The target is 3-deoxy-D-manno-octulosonate 8-phosphate phosphatase from Desulfarculaceae.

Target sequence: MQSDIPSLEPKTPAAERTLEERLAAVRALMLEVEGVLTDGRSLLAPDGSESLFTFRPDIWALEGWLAAGRGLVLISRPGLAAAEALAQRLGALYRPAGGDRGLLLKQTAFDLACKTEQVCYLGRDLDDLPALTIAGLAACPPQAPAWVREACHLVSEAPAGMGAVREVVDRLLADWVPEEI

Starting minibinder sequence: DDDEEDEEMIKRFRALRRELRRADPSKDYSLRRWRHKKTGDPVFIIVARDKRDPGARPRVIYSYFSDKQ

Predicted complex (target, then binder):
Amino acid sequence: MQSDIPSLEPKTPAAERTLEERLAAVRALMLEVEGVLTDGRSLLAPDGSESLFTFRPDIWALEGWLAAGRGLVLISRPGLAAAEALAQRLGALYRPAGGDRGLLLKQTAFDLACKTEQVCYLGRDLDDLPALTIAGLAACPPQAPAWVREACHLVSEAPAGMGAVREVVDRLLADWVPEEI
Amino acid sequence: DDDEEDEEMIKRFRALRRELRRADPSKDYSLRRWRHKKTGDPVFIIVARDKRDPGARPRVIYSYFSDKQ
Repeated sequence: MQSDIPSLEPKTPAAERTLEERLAAVRALMLEVEGVLTDGRSLLAPDGSESLFTFRPDIWALEGWLAAGRGLVLISRPGLAAAEALAQRLGALYRPAGGDRGLLLKQTAFDLACKTEQVCYLGRDLDDLPALTIAGLAACPPQAPAWVREACHLVSEAPAGMGAVREVVDRLLADWVPEEI
Repeated sequence: DDDEEDEEMIKRFRALRRELRRADPSKDYSLRRWRHKKTGDPVFIIVARDKRDPGARPRVIYSYFSDKQ
């Protein structure tokens, strides 16, 4: 992928960041669980509780992201206990998304002591657009609708629930190298 | 100078590690560093390990990005 993305805005070119600059600036990953970390399916039990199907390579990538000292926030619709439990198991922050996701991103960035320009938002659908438009890096899986994909700086090749998260994390960490102290 | 900033951060970590050990002697603390190969910017990471469970995964408790303009 080219590191230089042409600006579509009528402003001066110096105001637009390249994809490479956006990737380098990310300190926190904020992602929707359903339809991003999962493929959107759940197992609905007779008592109404829901279980999620996760893909181990995506989970390993999130563990590596955290081990690299980055922030991780999982968001989901309110009342999805499996998503909150997953966040707790990973050591990630959890935020139920009952309102405007752009505001949620701003509040979450503040809580993490980072700027919105330092957040990668990995979303899927219409509800994610307010966050995707203000994130430092907007990303989505290929199953996202065309107008969501068009709003993103990065569209994964791997599908939701089957490597999309791993692919984005790999891109975010590609230029970071561990050093001996 | 990036090397001078790195050395200062290492000194700050050593001081912080002494304080952390006093506060919780059950933990061992280490400093790790990653560097962006194109910008040269580092990130410093403080990792805690529970001495009572040597098989447990280390946990990151603090991250510092030294990205200067």

Every structure and binding outcome described here is a computational prediction, not a measurement.

## Design 1: position 42

At first look, P to A at position 42 is predicted to help binding. Both residues only graze the target's W176 from the binder's second strand. Nearby, binder D41 takes over from V43 in packing against W176, while binder R33 loses a hydrogen bond to the backbone of target E180. Proline fits poorly in many strands, so alanine may ease the local backbone, but the contacts offer no clear explanation. This design becomes the reference.

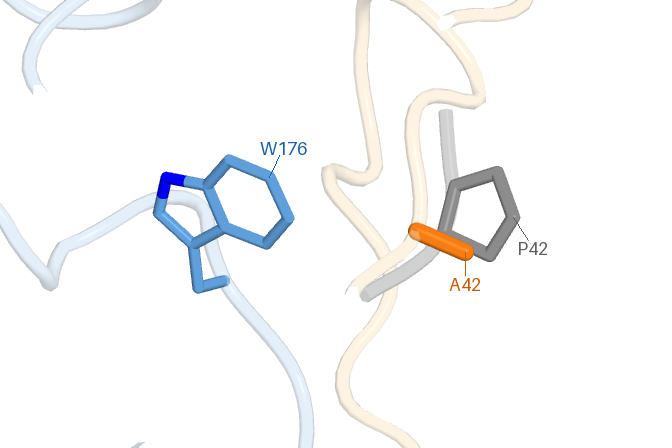
P to A at position 42 near W176, with the old side chain gray, the new one orange and target residues blue. In every panel, a dashed line is a polar contact in that particular model; a bond that most other predictions lack is treated as absent in the text.

## Design 2: position 36

As for H to V at position 36, the binder is expected to bind far worse than the reference. H36, on the first strand, packs against the target's A24, D175 and W176; with valine, no reliable bound arrangement emerges. A short, branched side chain probably cannot replace the flat, polar ring that spans these residues. H36 stays.

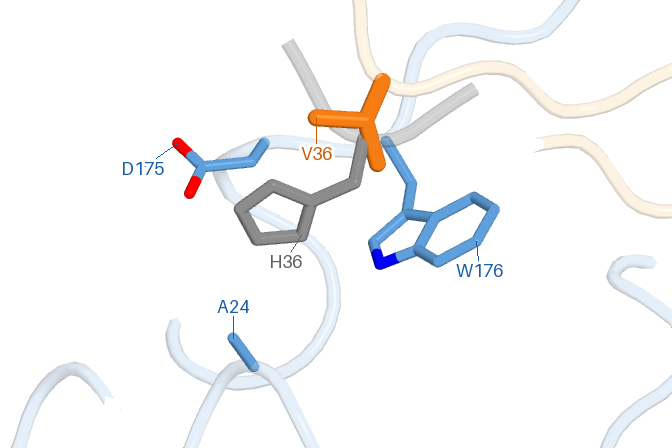
H to V at position 36, with target A24, D175 and W176.

## Design 3: positions 35 and 45

Under R to H at position 35 and I to W at position 45, predicted affinity drops sharply, and the binder cannot be placed with confidence. In the reference, R35 forms a backbone hydrogen bond with target V177 and a salt bridge with E179, while I45 rests on target A68 and G69. Histidine is shorter than arginine and mostly uncharged, and tryptophan may be too bulky to lie so near the target's backbone. Either could be responsible, and neither is kept.

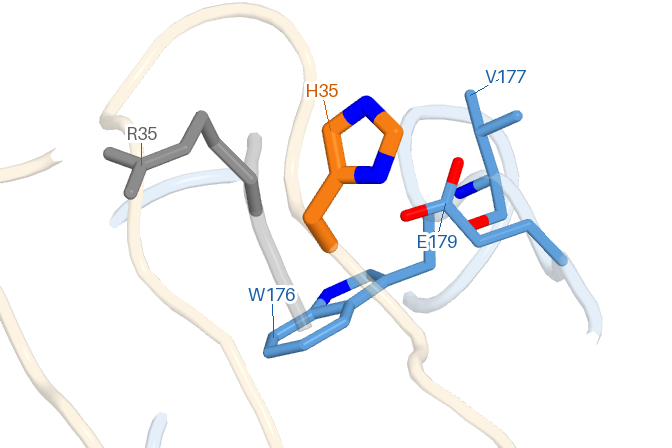
R to H at position 35, with target W176, V177 and E179.

## Design 4: positions 31 and 63

With L to I at position 31 and S to G at position 63, the modelled binder binds more weakly than the reference. I31 packs against target I181 just as leucine does. On the third strand, however, glycine gives up the packing and hydrogen bond that S63 makes with the backbone of target G69. Binder I45 also leaves A68 and G69, although binder R57 adds packing on E63. Loosening around G69 is a plausible cause, but this pair cannot establish it. Both substitutions are dropped.

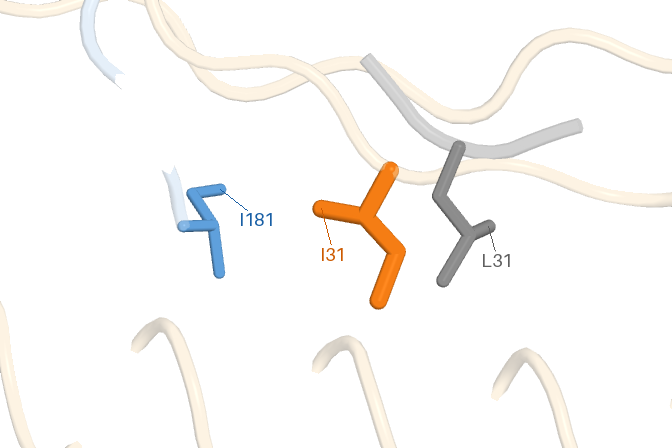
L to I at position 31, with target I181.

## Design 5: position 38

K to R at position 38 appears inconsequential for predicted binding. Either residue reaches from a binder loop to form salt bridges with target E20 and D175 and to pack on D175. These acidic partners seem to accept both forms of positive charge. The reference keeps lysine.

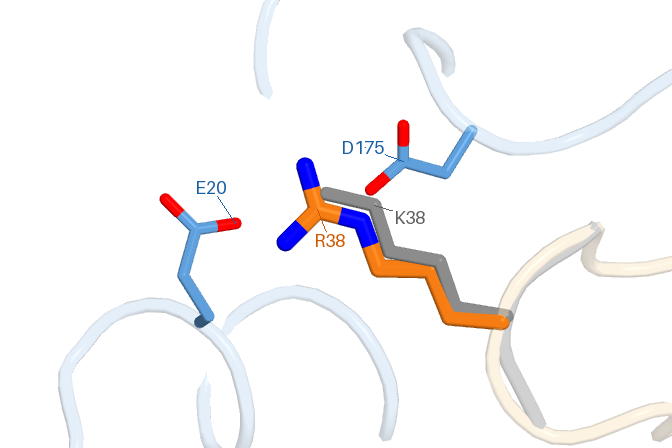
K to R at position 38, with target E20 and D175.

## Design 6: positions 31 and 60

Taken together, L to N at position 31 and V to I at position 60 seem to hurt binding in the prediction. N31 still packs on target I181 and adds a backbone hydrogen bond to it. I60 keeps valine's contact with target A67 but loses G69. Elsewhere, binder V43 and D67 gain contacts, while W34 leaves target V177, I45 leaves G69, and R35 loses its salt bridge to E179. A polar amide may suit the hydrophobic I181 poorly, or the larger residue at 60 may shift the sheet. Neither substitution is carried forward.

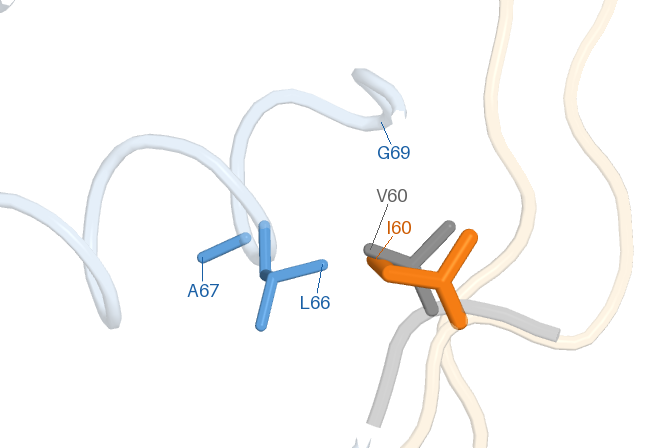
V to I at position 60, with target L66, A67 and G69.

## Design 7: positions 32 and 59

As for R to W at position 32 and R to A at position 59, the binder ends up with better predicted binding. R32 only brushes target E179 and I181, whereas W32 packs along P178, E179 and E180. A broad indole ring is well suited to covering proline and the aliphatic parts of glutamates. A59 gives up arginine's marginal contact with target R89, L90 and G91, perhaps relieving repulsion from R89.

Binder L31 also gains a backbone hydrogen bond to I181, and V43 settles on target R70 and W176, while W34, I45 and F65 shed some packing. The tryptophan is an appealing explanation, but the credit belongs to the pair. This design becomes the reference.

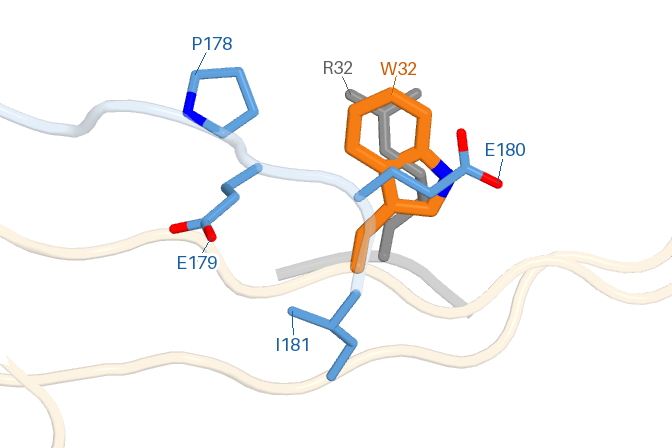
R to W at position 32, with target P178, E179, E180 and I181.

## Design 8: position 38

Under K to R at position 38, now in the new reference, computed affinity holds steady. Here K38 packs on target D175 and forms a salt bridge with it, whereas arginine only skims D175 and E20. Binder K37 loses its salt bridge to D175 as well. These loop charge pairs may therefore contribute little individually. Lysine remains.

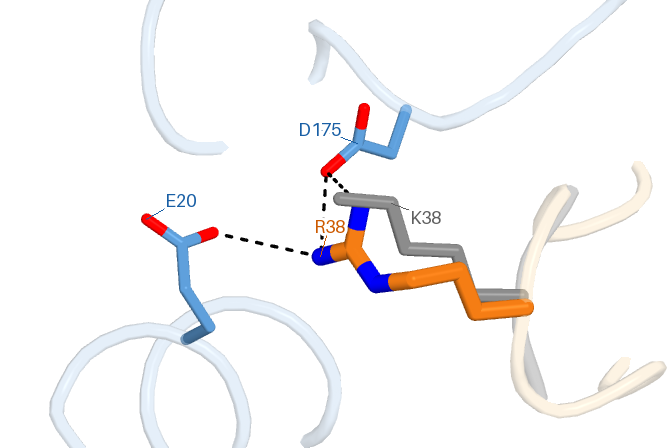
K to R at position 38, with target E20 and D175.

## Design 9: position 65

With F to W at position 65, the binder is predicted to bind about as strongly as the reference. F65, on the third strand, packs on target R27, and the larger ring also reaches R70 and W176. Meanwhile, binder D41 loses its salt bridge to R27 and its packing on W176, and V43 leaves R70. Tryptophan seems to take over contacts from its neighbors with no net benefit, so F65 stays.

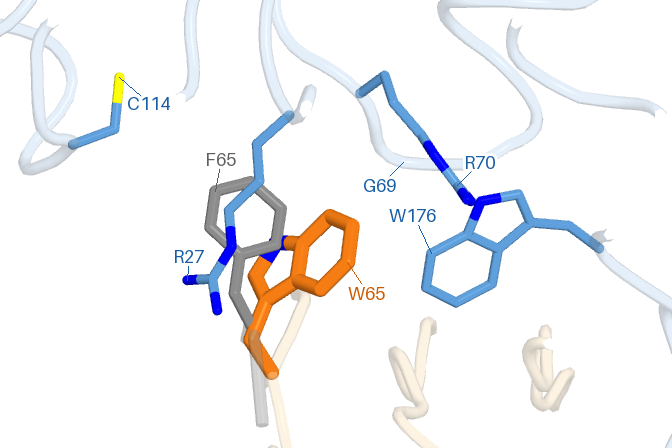
F to W at position 65, with target R27, G69, R70, C114 and W176.

## Design 10: positions 34 and 65

W to E at position 34 with F to G at position 65 appears severely detrimental to predicted binding. W34 lies against target A68, W176 and P178. Glutamate retains A68 and P178 and forms a salt bridge with R70, but loses W176. G65 no longer touches R27, and binder R57 stops packing on target E63. The new charge pair probably cannot repay the removal of both aromatic rings, though their separate shares are unknown. The reference stands.

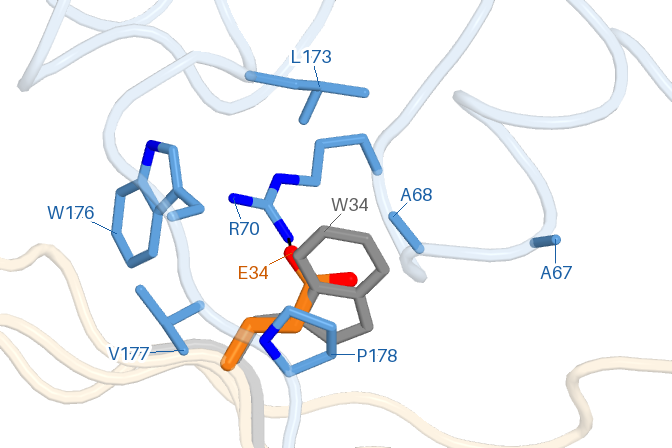
W to E at position 34, with target A67, A68, R70, L173, W176, V177 and P178.

## Design 11: position 61

On inspection, I to V at position 61 seems neutral for modelled binding. Neither residue makes lasting contact with the target, and both are branched side chains that suit a strand. Binder R57 loses its packing on target E63 at no evident cost. I61 is retained.

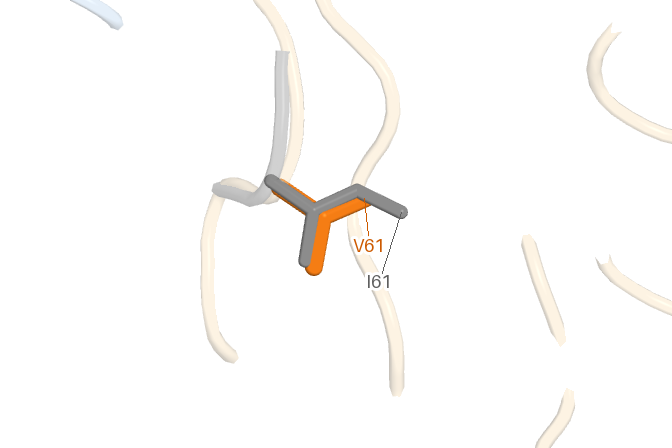
I to V at position 61, with no target residue near enough to show.

## Design 12: position 20

As for L to F at position 20, the binder is expected to bind about as well as before. This position lies in the binder's helix, and neither side chain engages the target. The fold apparently accommodates the larger hydrophobic group, but the reference keeps leucine.

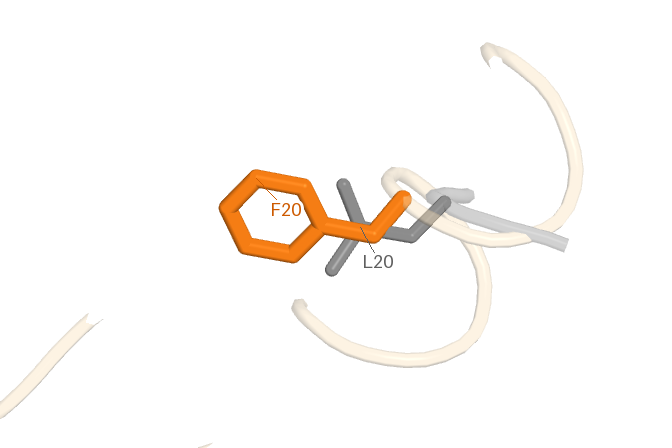
L to F at position 20, with no target residue close by.

## Design 13: position 31

Under L to I at position 31 alone, predicted affinity is essentially unchanged. Isoleucine preserves both the packing and the backbone hydrogen bond with target I181, while binder R57 loses packing on E63. This tolerance points to S to G at position 63 as the likelier liability in design 4, although the reference has changed since then. L31 stays.

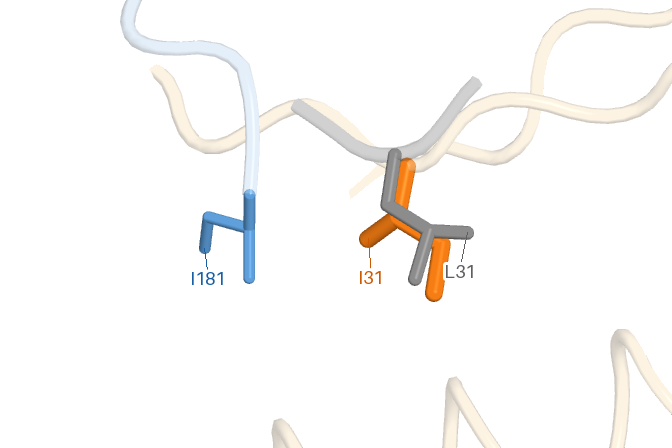
L to I at position 31, with target I181.

## Design 14: position 30

With S to E at position 30, the modelled binder matches the reference in binding strength. Serine scarcely reaches target E180, and glutamate brings a like charge close to it. Binder V60 also loses contact with target G69. Flexible side chains and surrounding water may soften the repulsion. The substitution is not kept.

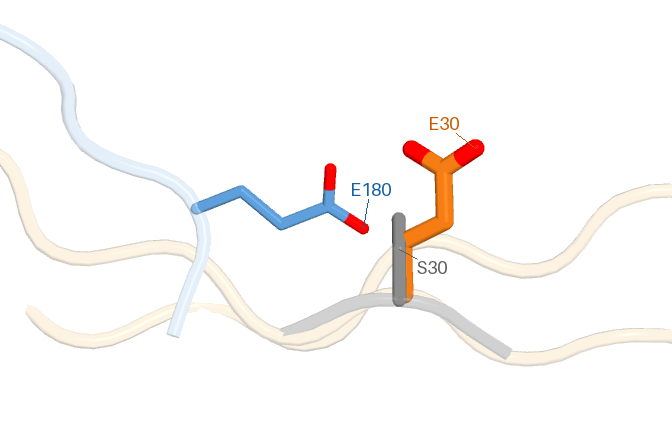
S to E at position 30, with target E180.

## Design 15: position 47

V to S at position 47 appears to make little difference to computed binding. Neither residue holds a contact with the target from this second-strand position. Binder I45 regains packing on target G69 without apparent benefit, and V47 remains.

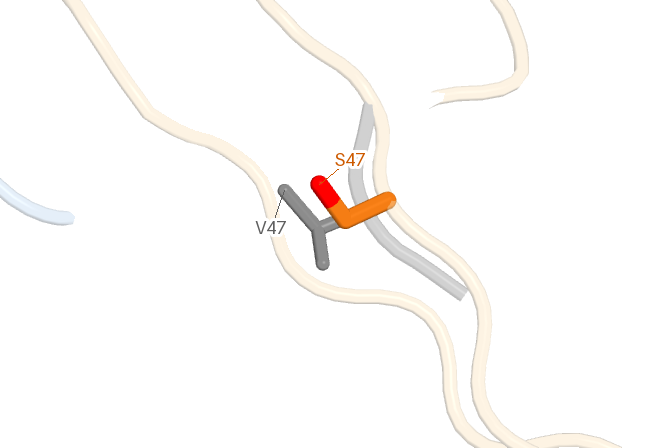
V to S at position 47, with no target residue within drawing range.

## The resulting binder

Design 7 is the best overall. It carries P to A at position 42, R to W at position 32 and R to A at position 59, and its confidently modelled interface is predicted to bind better than the starting one.

Final sequence: DDDEEDEEMIKRFRALRRELRRADPSKDYSLWRWRHKKTGDAVFIIVARDKRDPGARPAVIYSYFSDKQ

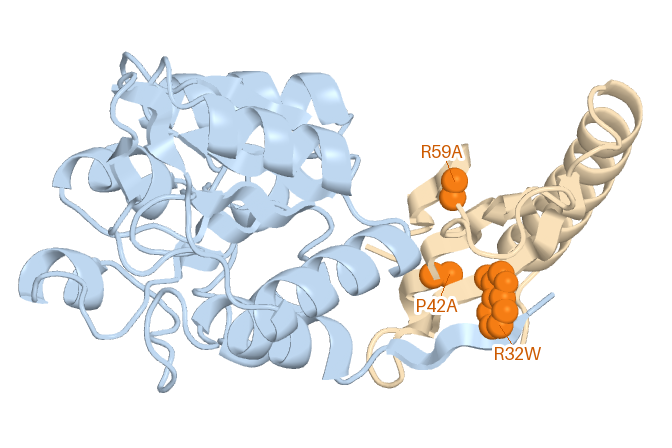
The whole final complex, with the target pale blue, the binder pale orange and the side chains that differ from the start as orange spheres.

## What the target wants

The predictions favor a binder strand that pairs with the target's C-terminal segment, D175 to I181, through backbone hydrogen bonds from binder positions 31, 33, 35 and 37. Along it, they favor leucine or isoleucine at 31 against target I181, tryptophan at 34 against A68, W176 and P178, and histidine at 36 against A24, D175 and W176. Tryptophan at 32 covers P178 to E180, though its benefit is seen only together with alanine at 59. Basic residues at binder positions 33, 37 and 38 complement target E179 and D175, with lysine and arginine interchangeable at 38.

On the neighboring binder strands, the predictions favor alanine over proline at 42, an aromatic ring at 65 against target R27, and I45, V60 and S63 against the target's A67 to G69. The conservative or peripheral substitutions at binder positions 20, 30, 47 and 61 change little.

The clearest single substitution to avoid is valine at 36. The predictions also disfavor stripping the rings from 34 and 65 together, combining histidine at 35 with tryptophan at 45, combining asparagine at 31 with isoleucine at 60, and probably glycine at 63.